# Side-chain changes in a minibinder against HigA

The target was the bacterial protein HigA: MARPAIHPGEILADELNELGISASELARSLHIPTNRITQILKGQRGITADTALRLGRWFGTGAELWLNLQKTYELRLAQELAGEEIKKTIQPRSSINNQPLVQV

The starting design was an 88-residue minibinder: GIEELIKEAKELLEELKEIVEVMKGRGIDSSELENWIFHRERAVNYNEFLYENREKLSEAELAIVASALRIIIAAMKINIDVYRERLQ

Folding the sequences together gives this model.
Amino acid sequence: MARPAIHPGEILADELNELGISASELARSLHIPTNRITQILKGQRGITADTALRLGRWFGTGAELWLNLQKTYELRLAQELAGEEIKKTIQPRSSINNQPLVQV
Amino acid sequence: GIEELIKEAKELLEELKEIVEVMKGRGIDSSELENWIFHRERAVNYNEFLYENREKLSEAELAIVASALRIIIAAMKINIDVYRERLQ
Repeated sequence: MARPAIHPGEILADELNELGISASELARSLHIPTNRITQILKGQRGITADTALRLGRWFGTGAELWLNLQKTYELRLAQELAGEEIKKTIQPRSSINNQPLVQV
Repeated sequence: GIEELIKEAKELLEELKEIVEVMKGRGIDSSELENWIFHRERAVNYNEFLYENREKLSEAELAIVASALRIIIAAMKINIDVYRERLQ
């Protein structure tokens, strides 16, 4: 069963709900505008390096975790939208490049 | 509780290490995932260390430990799904 693209904002939303913290409370703690947080929570805005640094420090997870989540989301979404067409129309340069993890 | 979070995180780390072994058995470059696992395992171990010394922590500090573990667990579950799907 294929997994849907999971926006990193879903993880952030789940954690804010667990902690009982509003978007405005988090934004204040991170010293950024509230609408940046709310747009991320809605899946309308990606996590930039600046936001990842702030989240990583506040949550103690490190910034790279958040950037990796963003990268995974973007790649998964692109695979869902165009993956079959890309696989059908673009061939690896040679058979040695046909690794499952270098796939569409 | 935090003990259950630590247990779950360690189980997920083992699943990720199993995926690395499958990749190696198929000749697939696993170095990026191995590096990712290394950093996640260090983070889990650090939070376990904080929990083992919890008598020195406030309730707010313990909530931070729990929060970090929950976020790490969620990220690990996503990566497990991604890599398992790619290996199908």

Every structure and every gain or loss of binding described here came from computer prediction, with nothing measured at the bench.

## The charged contacts of helices 2 and 3

The first mutant, E85W, was predicted to be neutral. Glu85, near the end of the binder's helix 3, had formed a salt bridge with target Arg76, whereas tryptophan only grazed target Arg3, Gln79 and Val104. Elsewhere, binder Ile64 and Ser67 came to rest against target Phe59. Either the bridge was worth little or these contacts offset its loss. The starting design remained the incumbent, the best design so far.

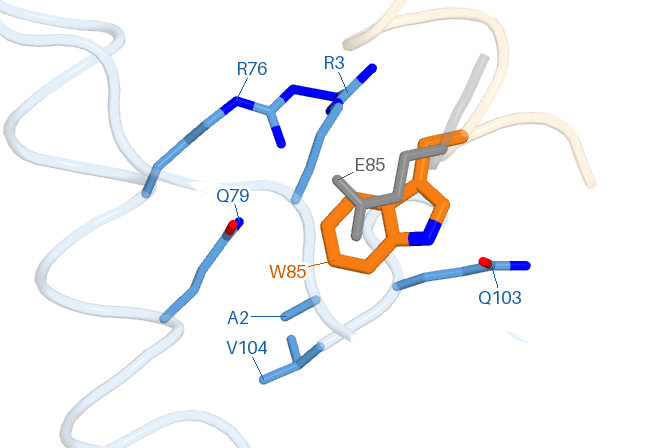
E85W near target Arg3, Arg76, Gln79 and Val104, with the old side chain in gray, the new one in orange and target residues in blue. These views use one predicted model apiece and draw its polar contacts as dashes; the text counts only contacts that most of the models share.

With R70D, computed binding went down sharply. Binder Arg70, also in helix 3, had made a salt bridge with target Glu15 and lain against Glu18. The mutant could not be placed reliably on HigA, so its contacts were unknown, but aspartate would probably be repelled by the two glutamates.

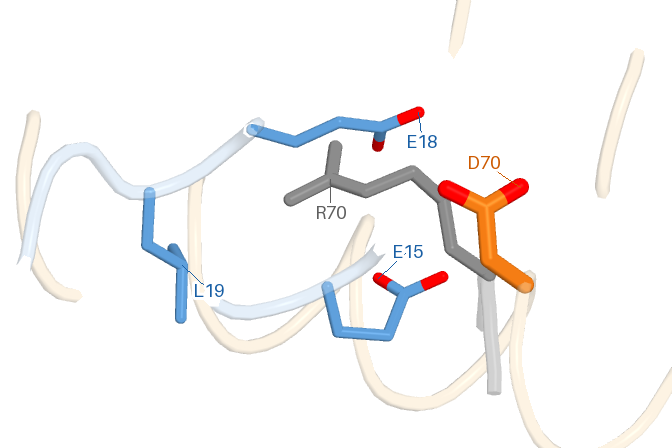
R70D beside target Glu15, Glu18 and Leu19.

R70I was likewise predicted to be strongly deleterious, and its position on the target was uncertain. Isoleucine brought no negative charge, so repulsion could not be the whole story. Losing arginine's pairing with target Glu15 was apparently costly in itself.

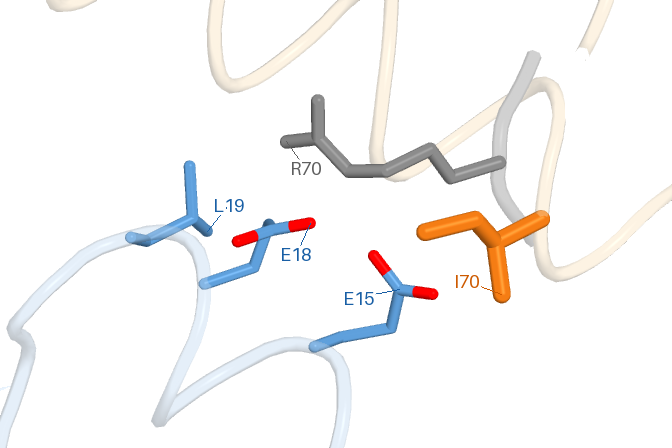
R70I with target Glu15, Glu18 and Leu19.

Computed binding also fell with R70H, though less steeply, and again no dependable complex emerged. Histidine can donate hydrogen bonds, but it is shorter than arginine and mostly uncharged at neutral pH, which probably made it a poor partner for target Glu15.

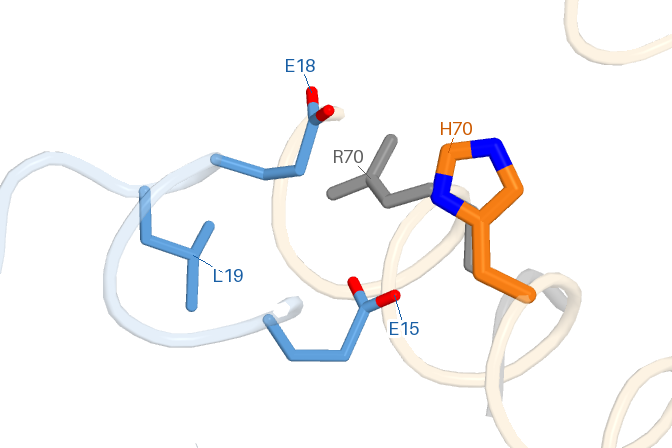
R70H next to target Glu15, Glu18 and Leu19.

E32Q, in the binder's helix 2, left computed binding about where it was. Glu32 had formed a salt bridge with target Lys71, while the similarly sized but uncharged glutamine kept no consistent contact with HigA. This bridge seemed to contribute little, as often happens when charges can interact with water instead. The incumbent stayed.

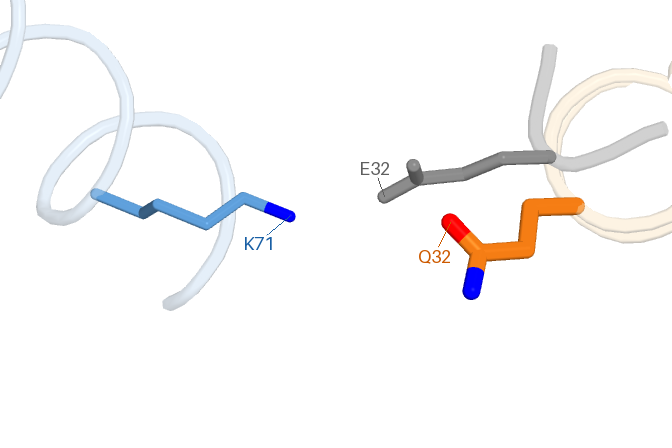
E32Q and target Lys71.

Back in helix 3, R70Q was predicted to be highly deleterious, with no trustworthy binding arrangement. Glutamine is polar and fairly long, but it cannot reproduce arginine's salt bridge with target Glu15. The same amide that had been tolerated at binder position 32 did not suffice here.

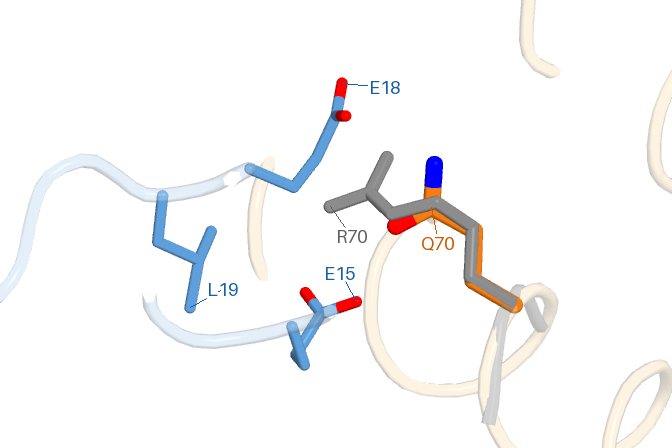
R70Q laid onto the earlier design's pose, with target Glu15, Glu18 and Leu19.

## The middle of the binding face

A75I brought a large drop in computed binding. Binder Ala75, in helix 3, had sat against target Leu65, and the mutant could not be positioned with any certainty. A larger hydrophobic side chain can help where there is a cavity to fill. Here alanine's methyl group probably filled the space already, leaving branched isoleucine to push the proteins apart.

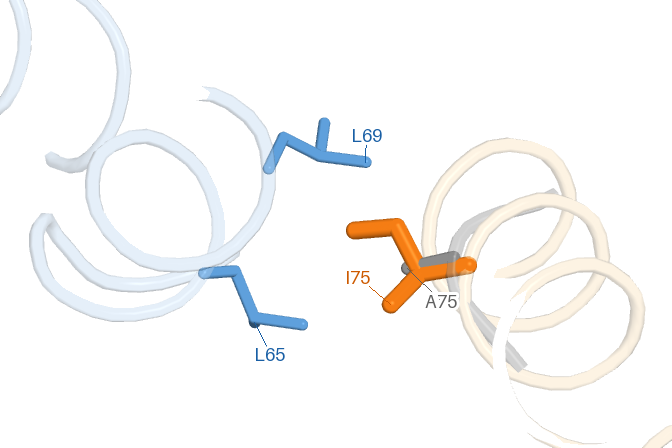
A75I beside target Leu65 and Leu69.

For R70L, the predicted effect was again severely deleterious, and the binding arrangement was unresolved. Leucine suits a helix better than isoleucine does, yet the two fared alike. That pointed to the lost interactions with target Glu15 and Glu18, more than to helix stability, as the likely cause.

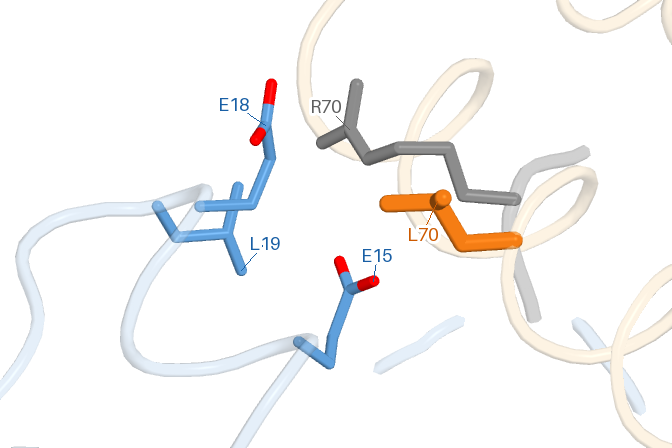
R70L with target Glu15, Glu18 and Leu19.

W36F was predicted to be beneficial. Trp36, in the binder's helix 2, had only brushed target Asn68, but the smaller phenylalanine ring settled against it. Binder Asn79 also gained a hydrogen bond to the same target residue. Trimming the ring may have let both helices fit more closely around Asn68. This mutant became the incumbent.

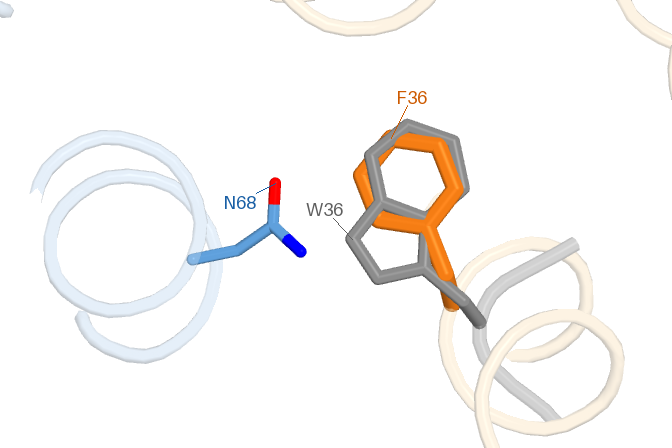
W36F next to target Asn68.

Computed binding went up again when A68G was added. The binder's Ala68, in helix 3, had made only glancing contact with target Phe59, Gly60 and Thr61, and glycine stayed just as lightly in touch with Phe59 and Thr61. The new contacts arose nearby, where binder Ala43 and Ile72 closed onto target Thr61. Glycine usually destabilizes a helix, but removing the methyl group may have allowed a closer approach that outweighed this cost. The new incumbent carried both W36F and A68G.

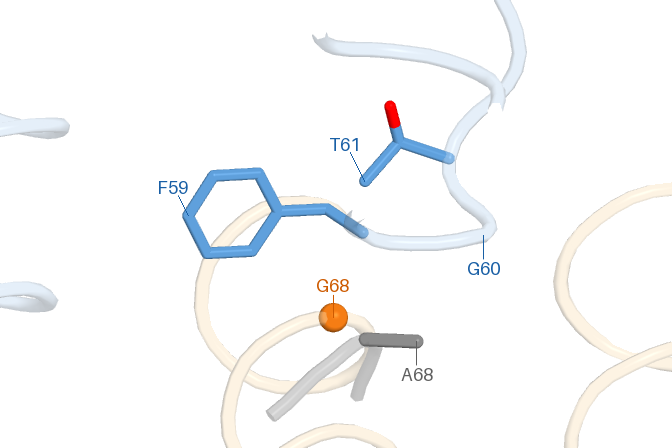
A68G facing target Phe59, Gly60 and Thr61.

N79P was predicted to be very deleterious. Binder Asn79 had hydrogen-bonded to target Asn68, whereas proline held no lasting contact, and the salt bridge from binder Glu85 to target Arg76 vanished too. Proline lacks the backbone NH that a helix relies on, so a distortion of helix 3 could account for both losses.

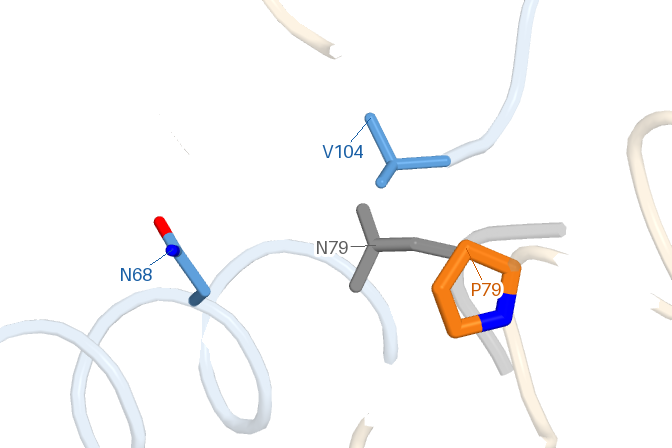
N79P with target Asn68 and Val104.

## Around target residues 59 to 65

N47Y lowered computed binding substantially. Asn47, in the binder's helix 2, had made a hydrogen bond to the backbone of target Gly60. Tyrosine bonded to the backbone of both Phe59 and Gly60, but binder Ala43 and Ile72 lost their contacts with target Thr61. The bulky ring probably propped open the fit gained with A68G, at a cost that hydrogen bonding could not repay.

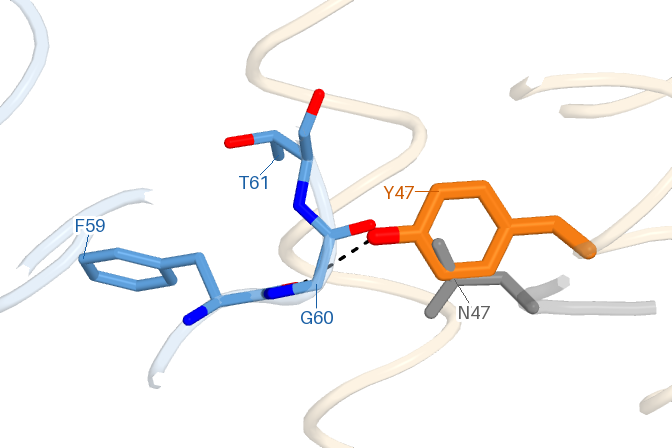
N47Y beside target Phe59, Gly60 and Thr61.

R40K, also in helix 2, was predicted to be strongly deleterious. Binder Arg40 had hydrogen-bonded to the backbone of target Thr61, formed a salt bridge with Glu64 and leaned against Leu65. Lysine kept only the Leu65 contact. Although the change preserved the charge, it may have left that charge near a hydrophobic surface without a partner.

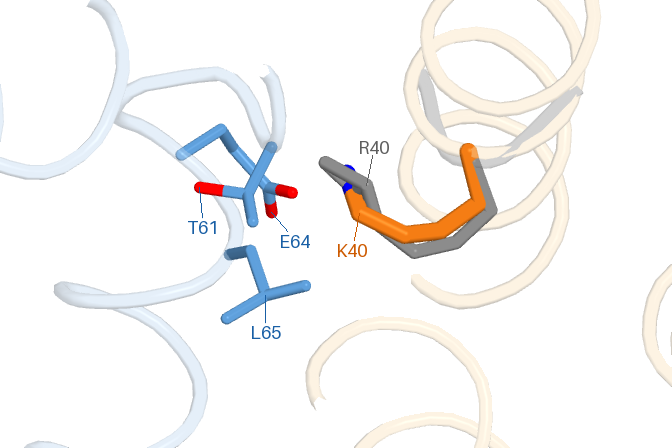
R40K with target Thr61, Glu64 and Leu65.

Computed binding dropped steeply with S67K. In the incumbent, this helix 3 serine hydrogen-bonded to target Glu15 and nestled against Leu19 and Phe59. The mutant yielded no reliable complex. Lysine might seem a natural partner for Glu15, but it was probably too long, and too strongly charged, for a spot bordered by those hydrophobic residues.

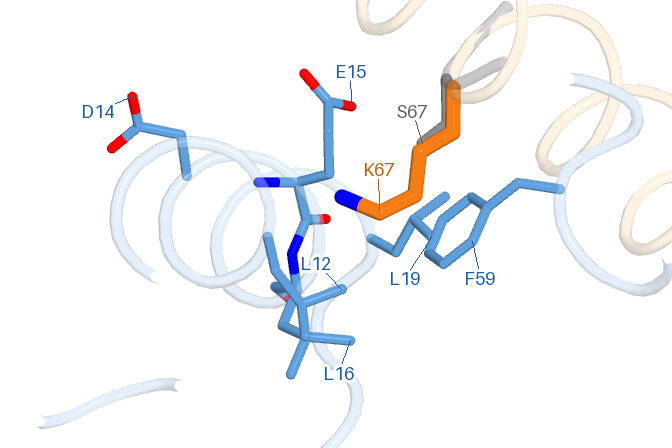
S67K laid onto the earlier design's pose, with nearby target residues including Glu15, Leu19 and Phe59.

R40M, by contrast, was predicted to be beneficial. Like lysine, methionine gave up arginine's bonds to target Thr61 and Glu64 and retained only the contact with Leu65, so the contacts alone did not explain the opposite outcomes. A plausible reading was that burying a charge here costs energy, which arginine partly recovered through its polar bonds, lysine did not recover, and nonpolar methionine never had to pay. R40M joined W36F and A68G in the incumbent.

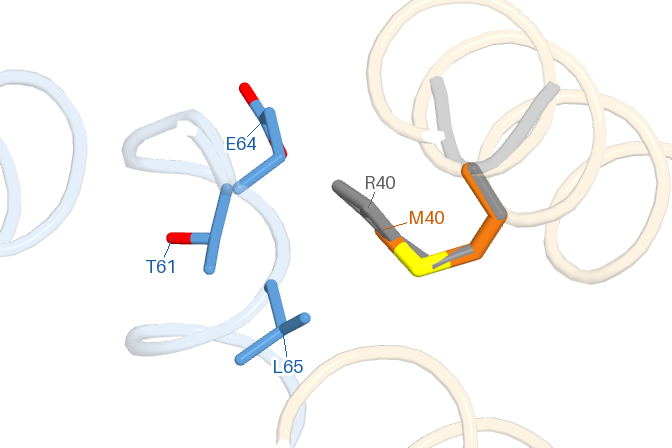
R40M with target Thr61, Glu64 and Leu65.

## Polar and hydrophobic contacts across the face

The predicted effect of N79E was neutral, and the incumbent was kept. Glutamate preserved the hydrogen bond that binder Asn79 had made to target Asn68. Unlike proline, it also fits readily in a helix, so the position seemed tolerant of extra length and charge when the backbone and the bond were maintained.

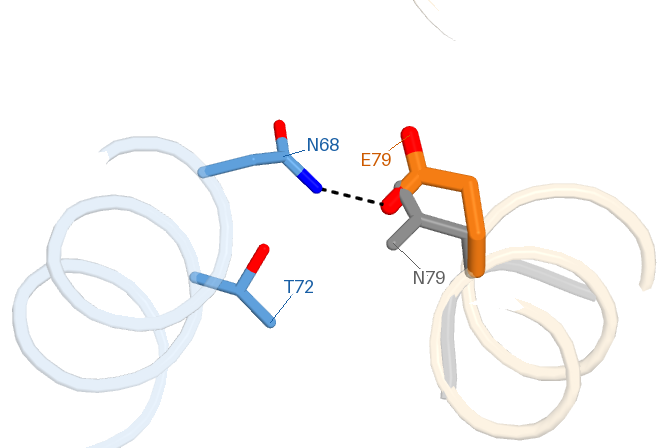
N79E near target Asn68 and Thr72.

E32Q, now made on the incumbent with three changes, once more had no appreciable effect on computed binding and was not adopted. The salt bridge from binder Glu32 to target Lys71 gave way to a faint touch. Seeing the same outcome in two backgrounds strengthened the inference that this bridge was dispensable.

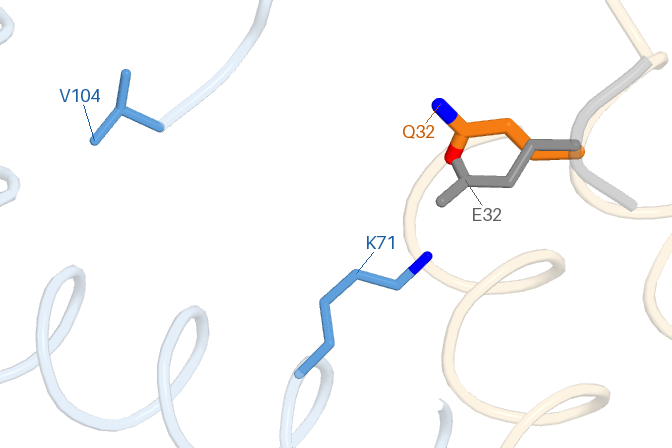
E32Q with target Lys71 and Val104.

With R70F, computed binding went down, plainly but not drastically. Phenylalanine still lay against target Glu15, but it lost arginine's salt bridge to that residue and the contact with Glu18. A flat ring may replace some of arginine's surface contact without supplying its charge, which would also fit the histidine result. The backgrounds differed, however, so that comparison was loose.

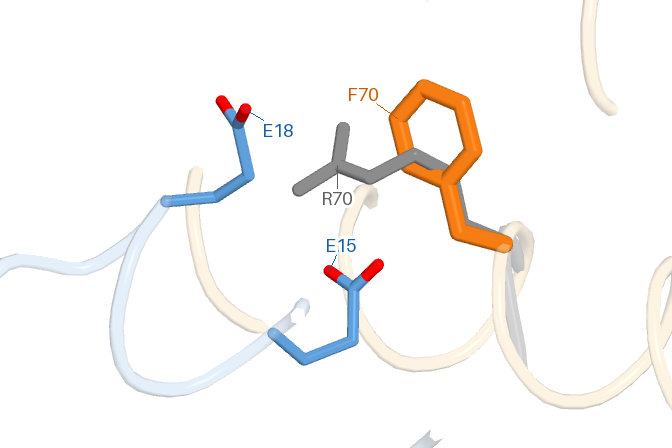
R70F beside target Glu15 and Glu18.

I72L was predicted to be neutral and was not carried forward. Binder Ile72, in helix 3, had rested against target Thr61 and Leu65, and leucine did the same. The site appeared to accept a hydrophobic side chain of this size with either branching pattern.

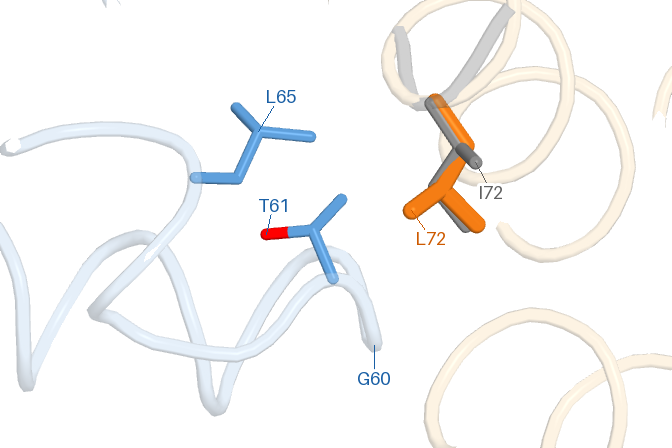
I72L facing target Gly60, Thr61 and Leu65.

## The resulting design

The best design overall carried W36F, R40M and A68G. Its predicted binding was far better than that of the starting design, and its interface was modelled with confidence.

Its sequence was: GIEELIKEAKELLEELKEIVEVMKGRGIDSSELENFIFHMERAVNYNEFLYENREKLSEAELAIVASGLRIIIAAMKINIDVYRERLQ

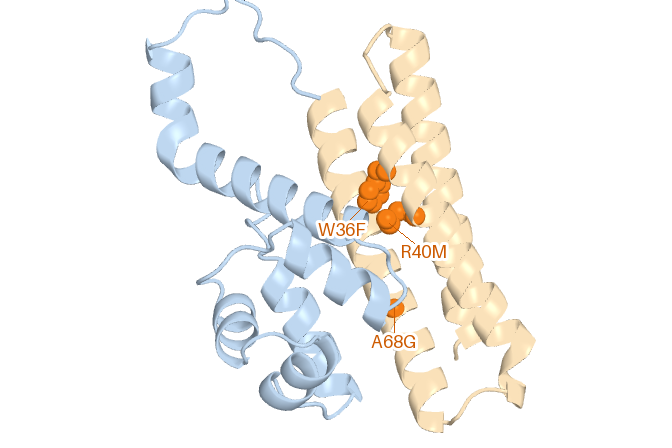
The whole final complex, with HigA in pale blue, the binder in pale orange and the side chains that differ from the start as orange spheres.

## What HigA wants from a binder

The predictions favored arginine at binder position 70, opposite target Glu15 and Glu18. Acidic, aliphatic, amide and aromatic replacements all lowered computed binding. Other salt bridges appeared to matter less: those made by binder Glu32 and Glu85 could each be removed with little predicted effect.

Through the middle of the face, the predictions favored a close fit built from small side chains. That meant serine at binder position 67, glycine at 68 beside the target's Phe59 to Thr61 stretch, alanine at 75 against target Leu65 and Leu69, and asparagine at 47 bonding to the backbone of target Gly60. Binder Ile71 sat in a largely hydrophobic patch that included target Ile11, Phe59, Leu65 and Trp66, although its contribution was never tested.

Around target Leu65, the models preferred nonpolar partners, with methionine at binder position 40 and either isoleucine or leucine at 72. Target Asn68 was best served by phenylalanine rather than tryptophan at binder position 36, together with a hydrogen-bonding side chain, asparagine or glutamate, at 79.

The changes to avoid, according to the predictions, were replacing Arg70, adding bulk at binder positions 47, 67 or 75, placing lysine at 40, and interrupting helix 3 with proline at 79. Each predicted gain came from a smaller side chain, suggesting that this face of HigA favored a binder that could sit close while keeping its arginine paired with Glu15.